Q: What is the target, and where is the site?

A: It is a cytoplasmic protein from Gammaproteobacteria, or possibly one domain of it. The site spans a helix, the neighbouring strands and a loop near the C-terminus.

Q: The target sequence is: MSMYRLVVRRHGRLLGHFDTDVPGALAVVQEIAELLAGGESIELSLQAAEDERRWLETGPDGMRVIGREPIFRTLS

The starting antibody Fv is: VH: QVQLQESGPGLVKPSETLSLTCTVSGFSISRYRWSWIRQPPGKGLEWIGYIFGNGNRNFHSPLKSRVTISVDTSKNQFSLKLSSVTAADTAVYYCAKDSVKLTVDQDGVWVIDYWGQGTLVTVSS VL: DIQMTQSPSSLSASVGDRVTITCRASENIHNYLAWYQQKQGKAPKLLLYAADTLEDGVPSRFSGSGSGTDYTLTISSLQPEDFATYFCQHSLSLPWTFGQGTKLEIK

The two are predicted to dock like this:
């Protein structure tokens, strides 16, 4: 699974993150990181998601997946 | 393909200003960070400084008060000027592209991943 | 400024040998270390970054290790094309500084 999270901090303070699972996700993250790296005191780190949380629905054809959410390490 | 090419006079007289230009192809200069590095003949590498292509931030060594680095986005070029040169400034000068490298579960780190061919500048009377 | 000291300054080795080059920083650089290879008459080429991460396209015979102030570059089985000068460089803080280089000659 190629799901990545770019975590953005400034002076250790979490500003947010950018998540992507598109084809070539690592290259996309690298491009975004290059754009952000010019910011004052920006600190960037990368996480990979290797699991996902799924939501299921019961219907006439049985169980099916109706939603997915990647699992990343908890941000502090 | 990314290509960086240094240009400028190969011979500079003492006390004058060394002036070099790096022409960049394959990347828009305004999006990235760019460095100058030099290497005296037969010796090691010395990082001179960098500039962000959008011109917002730059840094050069405090010991190199003679250094000016600038960018010209219309020509996709960045430049080095080194004033009051002496024979000690004779070196191969490289322009380079910096990049942030990302590793899972680690902070991103800056590296110098694309280098020009280098151009020798000799300081001589 | 952080000073980087490489050892040895030069060495000769045979094809197939295991080669180790060391780099010592004047203070803890927290794995903010890169290694570069420079062949005669050419610009340096990035080999490793973050102390132990290979740049894309670099042969797996190259590896890095270390922490704190002491770092090593290892070539597990020396090849003829590995004749070059090797530089370490810290990126913890500005200014960036390089080691003085290690010249590797192949017998």
């Amino acid at each position: 699974m190629s799901m990545y999270r770019l975590v953005v901090r400034r002076h250790g303070r979490l500003l947010g993150h950018f998540d992507t699972d598109v084809p070539g996700a690592l290259a996309v993250v690298q491009e975004i990181a290059e754009l952000l790296a010019g910011g004052e005191s920006i600190e960037l780190s990368l996480q990979a998601a290797e699991d996902e949380r799924r939501w299921l629905e019961t219907g006439p054809d049985g169980m099916r997946v109706i939603g997915r959410e990647p699992i990343f390490r908890t941000l502090s | 393909q990314v290509q960086l090419q240094e240009s400028g006079p190969g011979l500079v007289k003492p006390s004058e200003t060394l002036s070099l230009t790096c022409t960049v192809s394959g990347f828009s200069i305004s999006r990235y960070r760019w460095s100058w590095i030099r290497q005296p003949p037969g010796k090691g590498l010395e990082w001179i400084g960098y500039i962000f292509g959008n011109g917002n931030r730059n840094f050069h060594s405090p010991l190199k008060s003679r250094v000016t680095i600038s960018v010209d986005t219309s020509k996709n070029q960045f430049s080095l000027k080194l004033s009051s040169v002496t024979a000690a400034d004779t070196a191969v000068y490289y322009c380079a592209k910096d990049s942030v490298k990302l590793t899972v579960d680690q902070d991103g780190v800056w590296v110098i991943d694309y280098w020009g061919q280098g151009t020798l500048v000799t300081v001589s009377s | 400024d952080i000073q980087m000291t490489q050892s040895p300054s030069s060495l000769s080795a045979s094809v197939g040998d295991r080669v180790t080059i060391t780099c010592r920083a004047s203070e803890n650089i927290h794995n903010y270390l890169a290694w570069y290879q420079q062949k005669q008459g050419k610009a340096p080429k990035l080999l490793l970054y973050a102390a132990d991460t290979l740049e894309d396209g670099v042969p797996s015979r190259f590896s890095g290790s270390g922490s704190g102030t002491d770092y090593t570059l290892t070539i597990s089985s020396l090849q003829p094309e590995d004749f070059a000068t090797y530089f370490c460089q810290h990126s913890l803080s500005l200014p960036w500084t390089f080691g003085q280089g290690t010249k590797l000659e192949i017998k």

How should I read the residue names and outcomes?

A: H: and L: mark the antibody's heavy and light chains, each numbered sequentially, and residues without a prefix belong to the target. All structures and binding outcomes here are computed, not measured. Each mutant is compared with the parent sequence, the best design up to that point.

Q: What happens with histidine in place of H:Tyr32, threonine in place of H:Lys101 and tyrosine in place of H:Gly108?

A: The mutant ranks worse. In the parent, H:Tyr32 of CDR-H1 rests against Glu34. In CDR-H3, H:Lys101 grazes Gln30 and H:Gly108 forms a backbone hydrogen bond with Leu44. The mutant cannot be placed reliably on the target, so the cause is unclear.

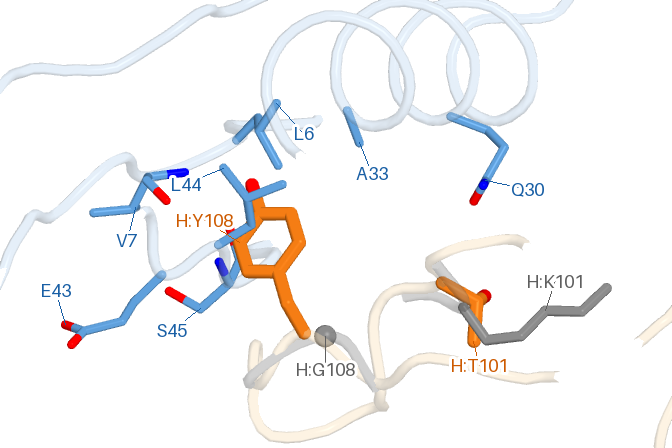
H:Gly108 to tyrosine and H:Lys101 to threonine, overlaid on the parent pose near Gln30 and Leu44, with old side chains gray, new ones orange and target residues blue. In every panel, a dashed line is a polar contact in that particular model; only those that persist from model to model count as bonds in the text.

Q: And isoleucine in place of H:Thr103, with alanine in place of H:Gly108?

A: Predicted binding is greatly improved, and this becomes the parent sequence. Alanine keeps the backbone bond to Leu44 and adds a methyl group against that residue, a plausible hydrophobic gain. Isoleucine, like threonine, only brushes Leu46. H:Val100 also gains contact with Glu34, while H:Val104 leaves Ala48. The two changes share the credit.

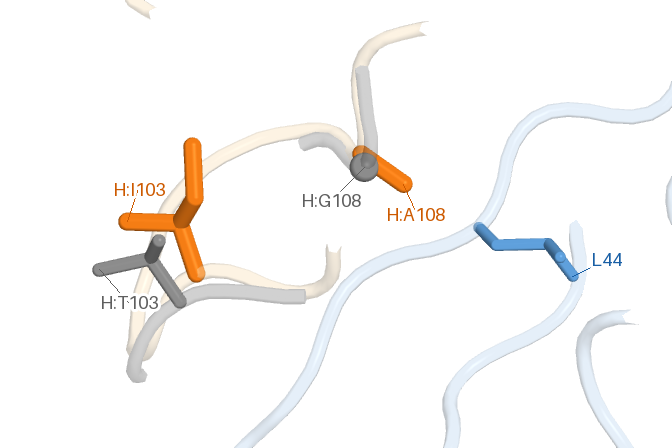
H:Gly108 to alanine and H:Thr103 to isoleucine, shown with Leu44.

Q: How about threonine in place of H:Asn56, phenylalanine in place of H:Val100 and serine in place of H:Trp110?

A: This is predicted to bind far worse. Valine lies against Ala33, Glu34 and Ala37 on the helix. Phenylalanine retains only Ala37 and the backbone bond to Gln30, suggesting that the ring fits poorly. Serine loses tryptophan's contact with Ala37, and H:56 makes no lasting contact either way.

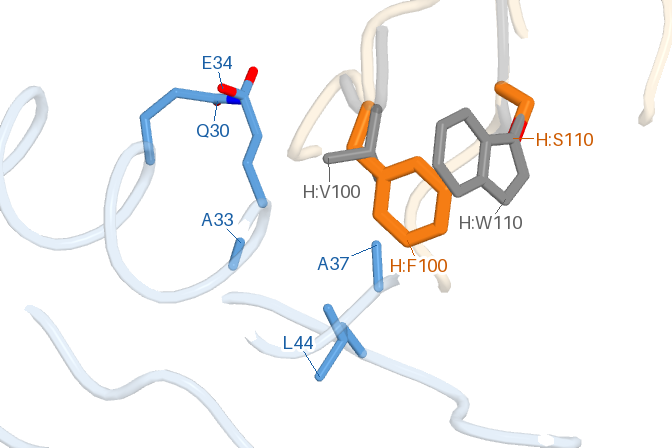
H:Val100 to phenylalanine and H:Trp110 to serine, beside Gln30, Ala33, Glu34 and Ala37.

Q: What about glutamine in place of H:Arg57 and asparagine in place of H:Val100?

A: The pair is expected to hurt badly. The parent's H:Arg57, in CDR-H2, hydrogen-bonds to the Gly38 backbone. The mutant's placement is uncertain, but a polar amide may be a poor substitute for valine against the helix alanines.

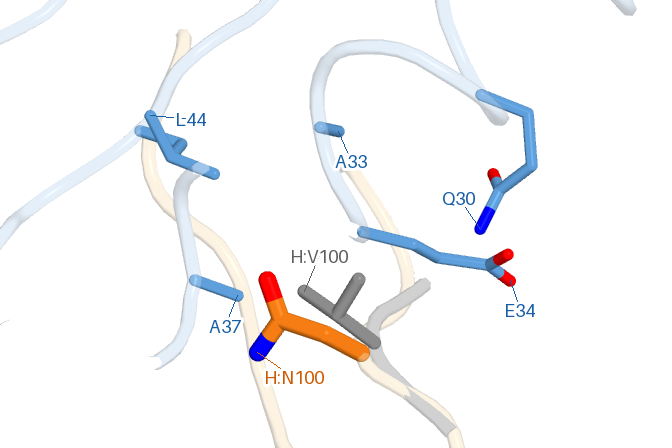
H:Val100 to asparagine, overlaid on the parent pose near Ala33, Glu34 and Ala37.

Q: Suppose we put glutamate in place of H:Ile103, serine in place of H:Asp105 and proline in place of H:Ala108?

A: It ranks far worse, with no dependable binding mode. Serine cannot reproduce aspartate's salt bridge to Arg73, and glutamate puts a charge near Leu46. Proline lacks a backbone NH, which could disrupt pairing with Leu44. Any of these may contribute.

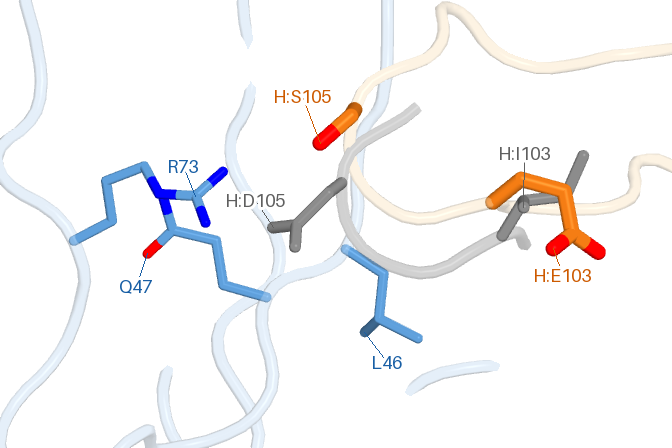
H:Asp105 to serine and H:Ile103 to glutamate, overlaid on the parent pose near Leu46 and Arg73.

Q: And proline in place of H:Val104, with arginine in place of both H:Gln106 and H:Trp110?

A: Predicted binding is reduced. The pose shifts, and proline meets Leu75 where valine met Leu46. H:Arg106 only skims the strand. H:Arg110 trades packing on Ala37 for a salt bridge to Glu34 and hydrogen bonds to the helix backbone. However, H:Asp105 loses its bonds to Leu46 and Arg73, and H:Leu102 leaves Leu6. The new contacts apparently fail to compensate.

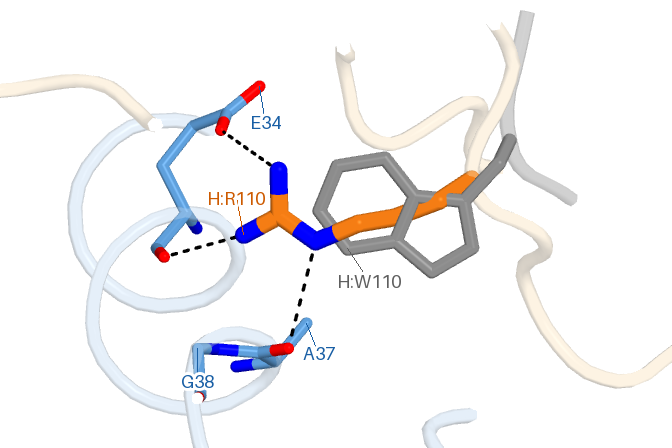
H:Trp110 to arginine, beside Glu34, Ala37 and Gly38.

Q: What of lysine in place of H:Ile103 and tyrosine in place of H:Gln106?

A: They are predicted to be neutral, so the parent stays. Lysine grazes Leu46 as isoleucine does. Position H:106 gains a backbone bond to Leu46 and H:Val104 reaches Tyr4 and Ala48, but H:Val100 loses packing on Ala33 and Glu34. These effects may cancel.

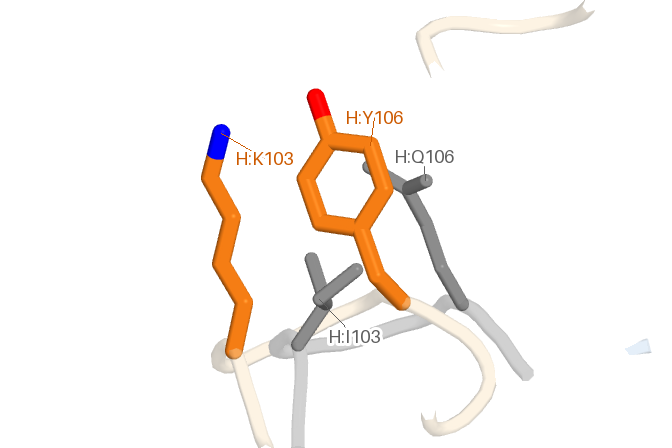
H:Gln106 to tyrosine and H:Ile103 to lysine, with no target residue near enough to draw.

Q: How does the design fare with arginine in place of H:Gln106 and glycine in place of H:Ala108?

A: It is predicted to bind much worse. Arginine, like glutamine, makes only glancing contacts. Glycine keeps the backbone bond to Leu44 but gives up the packing there. That supports a role for the alanine methyl, although arginine may share the blame.

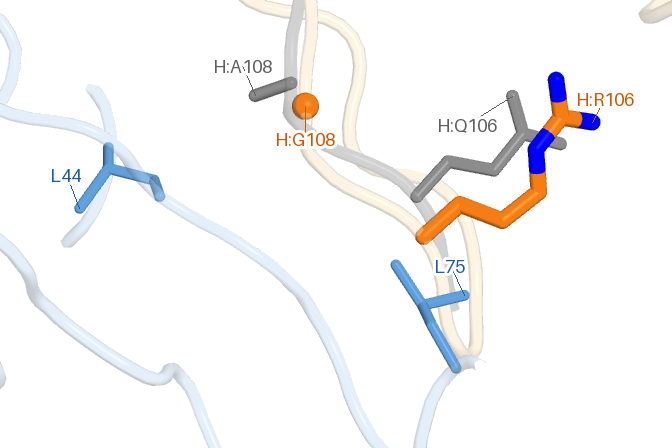
H:Gln106 to arginine and H:Ala108 to glycine, shown with Leu44 and Leu75.

Q: And serine in place of H:Lys97, with histidine in place of H:Leu102?

A: The combination is predicted to be strongly deleterious. H:Lys97 is only marginally in contact with Glu34, whereas H:Leu102 nestles among Leu6, Val29, Ala33 and Leu46. No trustworthy pose emerges, but a polar ring probably suits this hydrophobic pocket poorly.

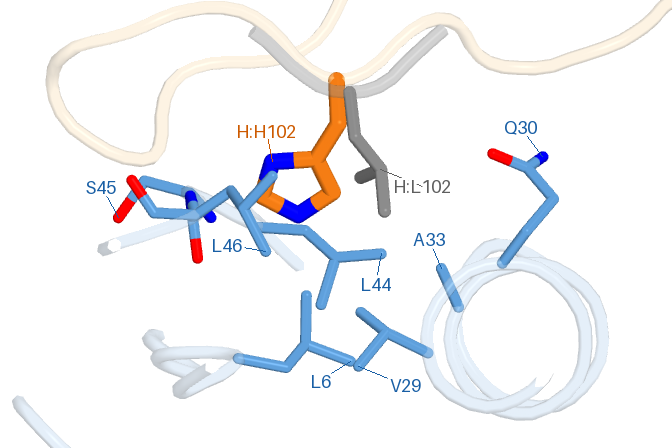
H:Leu102 to histidine, overlaid on the parent pose among Leu6, Val29, Ala33 and Leu46.

Q: What comes of leucine in place of H:Asp98, glutamine in place of H:Trp110 and lysine in place of L:Tyr32?

A: This ranks better, and all three are carried forward. Leucine brushes Glu34, where aspartate had no stable contact. Glutamine touches Ala37 more lightly than tryptophan, and L:32 stays off the target. H:Arg33 now packs against Ala37, and H:Ser99 and the H:Val100 backbone hydrogen-bond to Glu34, though H:Leu102 loses Leu6. Removing a negative charge near an acidic helix may help, but no change is isolated.

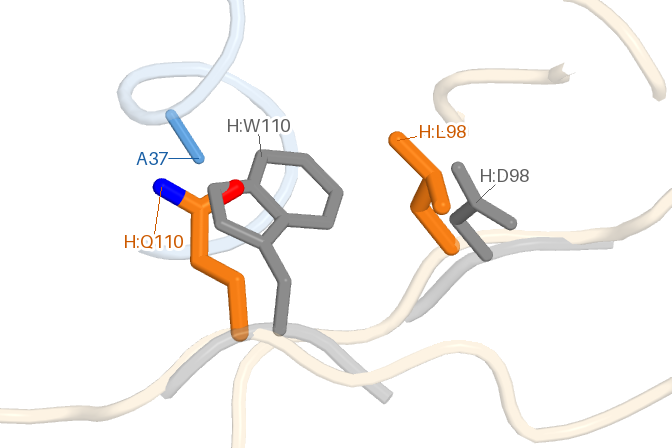
H:Trp110 to glutamine and H:Asp98 to leucine, shown with Ala37.

Q: What about glutamine in place of H:Leu102 and glutamate in place of H:Ala108?

A: Predicted binding is sharply reduced, and the model finds no convincing pose. Both parent residues rest on nonpolar surface, leucine on Val29, Ala33 and Leu46, and alanine on Leu44. Burying an amide and a charge there would probably be costly.

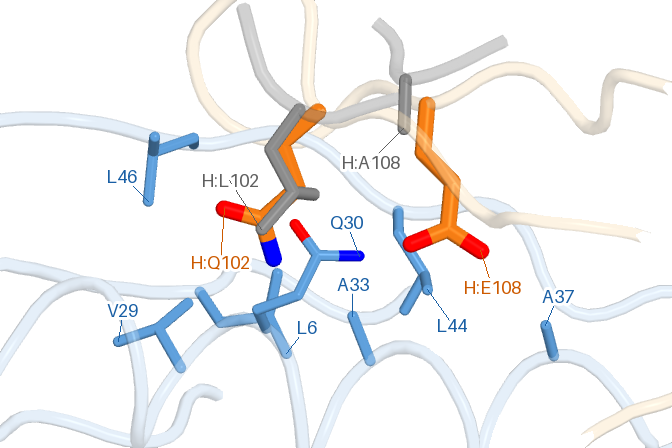
H:Leu102 to glutamine and H:Ala108 to glutamate, overlaid on the parent pose near Val29, Ala33, Leu44 and Leu46.

Q: And phenylalanine in place of H:Leu98, serine in place of H:Ile103 and glutamate in place of H:Asp107?

A: These are expected to hurt. The first two positions keep their faint contacts with Glu34 and Leu46, respectively. Aspartate skims Leu44 and Ser45, but the longer glutamate comes close to Glu43, suggesting charge repulsion.

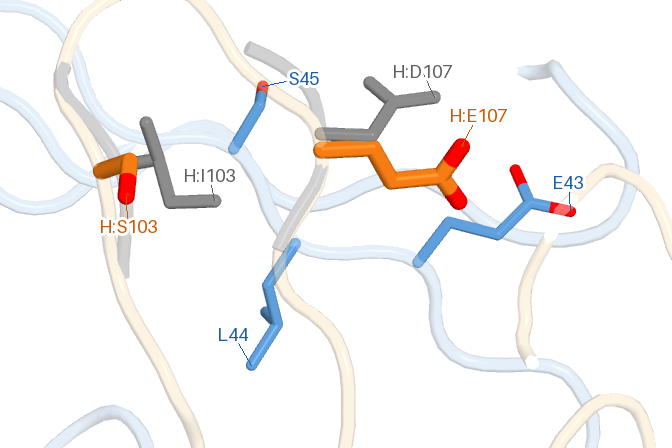
H:Asp107 to glutamate and H:Ile103 to serine, shown with Glu43, Leu44 and Ser45.

Q: How about phenylalanine in place of H:Tyr32 and asparagine in place of H:Asp105?

A: Predicted binding is essentially unchanged, and neither is kept. Phenylalanine still lies against Glu34, so the hydroxyl seems dispensable. Asparagine preserves the backbone bond to Leu46 and packs against Leu75 instead of Arg73. Some contacts disappear, including H:Arg31's salt bridge to Glu31, with little net effect.

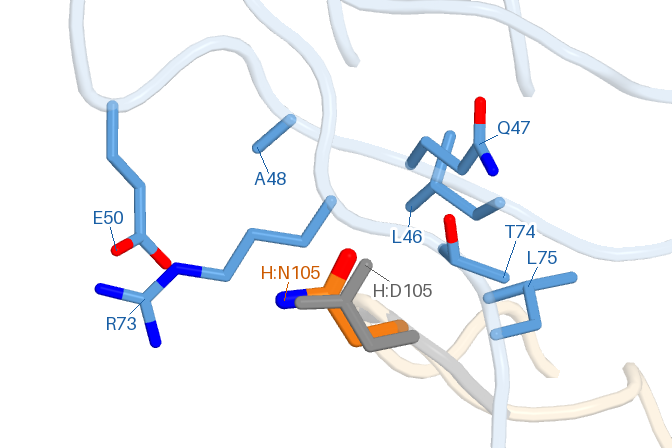
H:Asp105 to asparagine, near Leu46, Arg73 and Leu75.

Q: What happens with histidine in place of H:Ser99 and leucine in place of H:Ala108?

A: The mutant ranks about level with the parent, which stays. Histidine preserves serine's hydrogen bond to Glu34. Leucine keeps alanine's contacts with Leu44 and reaches Ser45, while H:Leu102 loses Ala33. There seems to be room at H:108 for a larger aliphatic group.

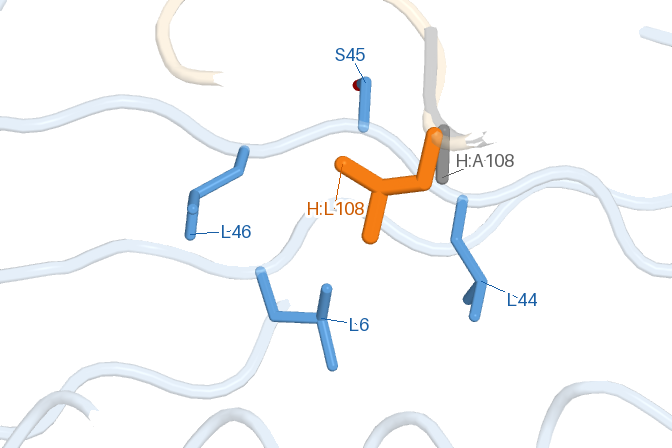
H:Ala108 to leucine, beside Leu44 and Ser45.

Q: And threonine in place of H:Arg57, serine in place of H:Gln106, threonine in place of L:Ser91 and tyrosine in place of L:Trp96?

A: The set is predicted to be beneficial and becomes the parent sequence. Where glutamine only grazed the strand, serine forms a backbone bond with Leu46. H:Asp107 gains a hydrogen bond to Ser45, though H:Ser99 loses its bond to Glu34. The other three positions have no persistent target contact before or after. Closer strand pairing is a plausible explanation, but indirect effects are possible.

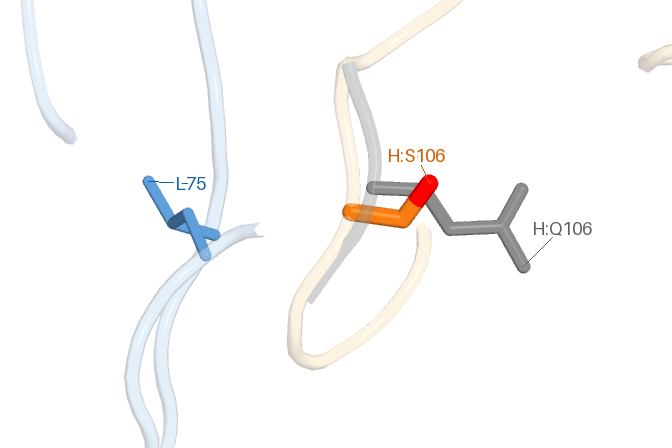
H:Gln106 to serine, shown with Leu75.

Q: What of valine in place of H:Tyr32, isoleucine in place of both H:Ser99 and H:Ser106, and tyrosine in place of H:Asp107?

A: This is predicted to bind worse. Positions H:32 and H:99 meet Glu34 much as before. H:Ile106 loses the backbone bond to Leu46, and H:Tyr107 swaps the hydrogen bond to Ser45 for packing on Ser45 and Leu75. The added contacts apparently do not repay the lost strand bonds.

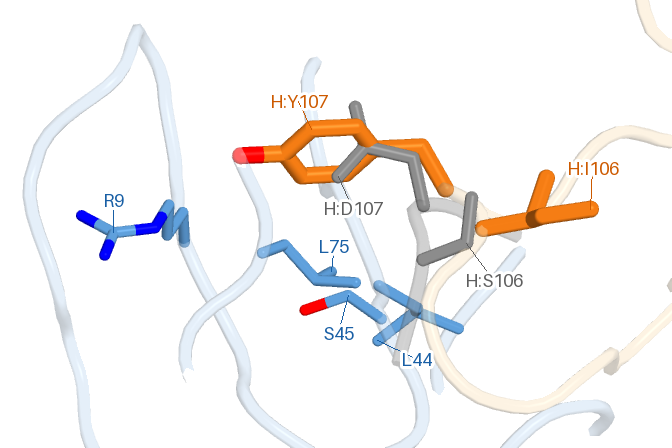
H:Asp107 to tyrosine and H:Ser106 to isoleucine, near Ser45 and Leu75.

Q: And serine in place of both H:Asn54 and L:His30?

A: They are expected to make little difference, and the parent stays. Neither position engages the target steadily, before or after.

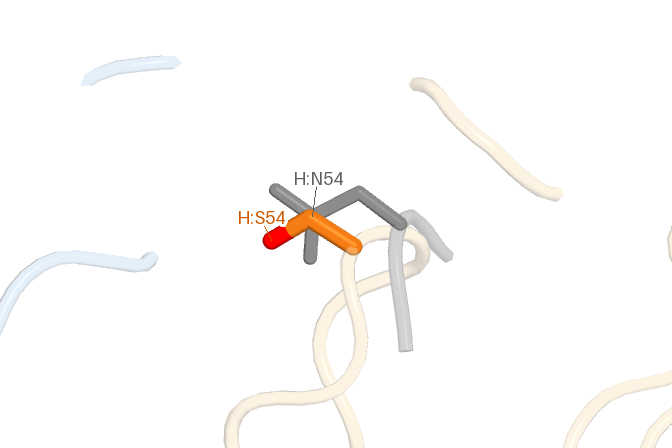
H:Asn54 to serine, with no target residue near enough to draw.

Q: Which design is best overall?

A: The one carrying H:Thr57, H:Leu98, H:Ile103, H:Ser106, H:Ala108, H:Gln110, L:Lys32, L:Thr91 and L:Tyr96. It ranks far better than the start, with moderate confidence in its predicted interface.

Its sequence is: VH: QVQLQESGPGLVKPSETLSLTCTVSGFSISRYRWSWIRQPPGKGLEWIGYIFGNGNTNFHSPLKSRVTISVDTSKNQFSLKLSSVTAADTAVYYCAKLSVKLIVDSDAVQVIDYWGQGTLVTVSS VL: DIQMTQSPSSLSASVGDRVTITCRASENIHNKLAWYQQKQGKAPKLLLYAADTLEDGVPSRFSGSGSGTDYTLTISSLQPEDFATYFCQHTLSLPYTFGQGTKLEIK

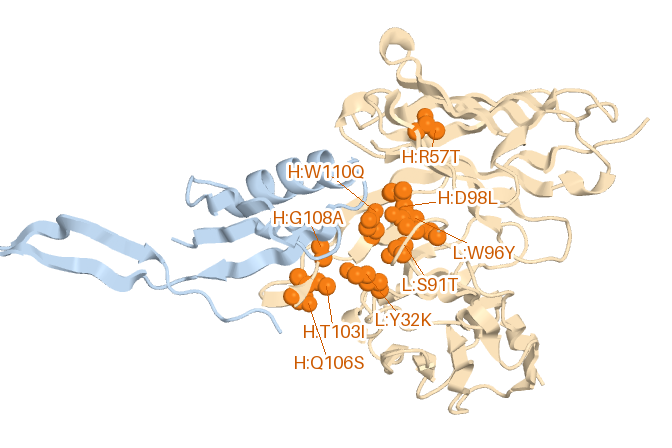
The final complex, with the target pale blue, the binder pale orange and side chains that differ from the start as orange spheres.

Q: So what does this target want from a binder?

A: The predictions favor a CDR-H3 that pairs with the target strand while laying aliphatic side chains against the helix. H:105 and H:106 make backbone bonds to Leu46, and H:108 to Leu44. The best design has aspartate or asparagine as options at H:105, serine at H:106, and aspartate at H:107 to bond with Ser45. Alanine or leucine suits H:108, valine suits H:100, and leucine at H:102 fills the space between Val29, Ala33 and Leu46. From CDR-H1, an aromatic ring at H:32 rests on Glu34, while H:Arg31 and H:Arg33 pair with Glu31 and Glu34.

Since the changes come in groups, the warnings are inferences. The predictions disfavor polar side chains at H:102, phenylalanine or asparagine at H:100, and glycine, proline, glutamate or tyrosine at H:108. They also argue against arginine at H:106, glutamate reaching toward Glu43, and extra packing bought at the expense of strand hydrogen bonds.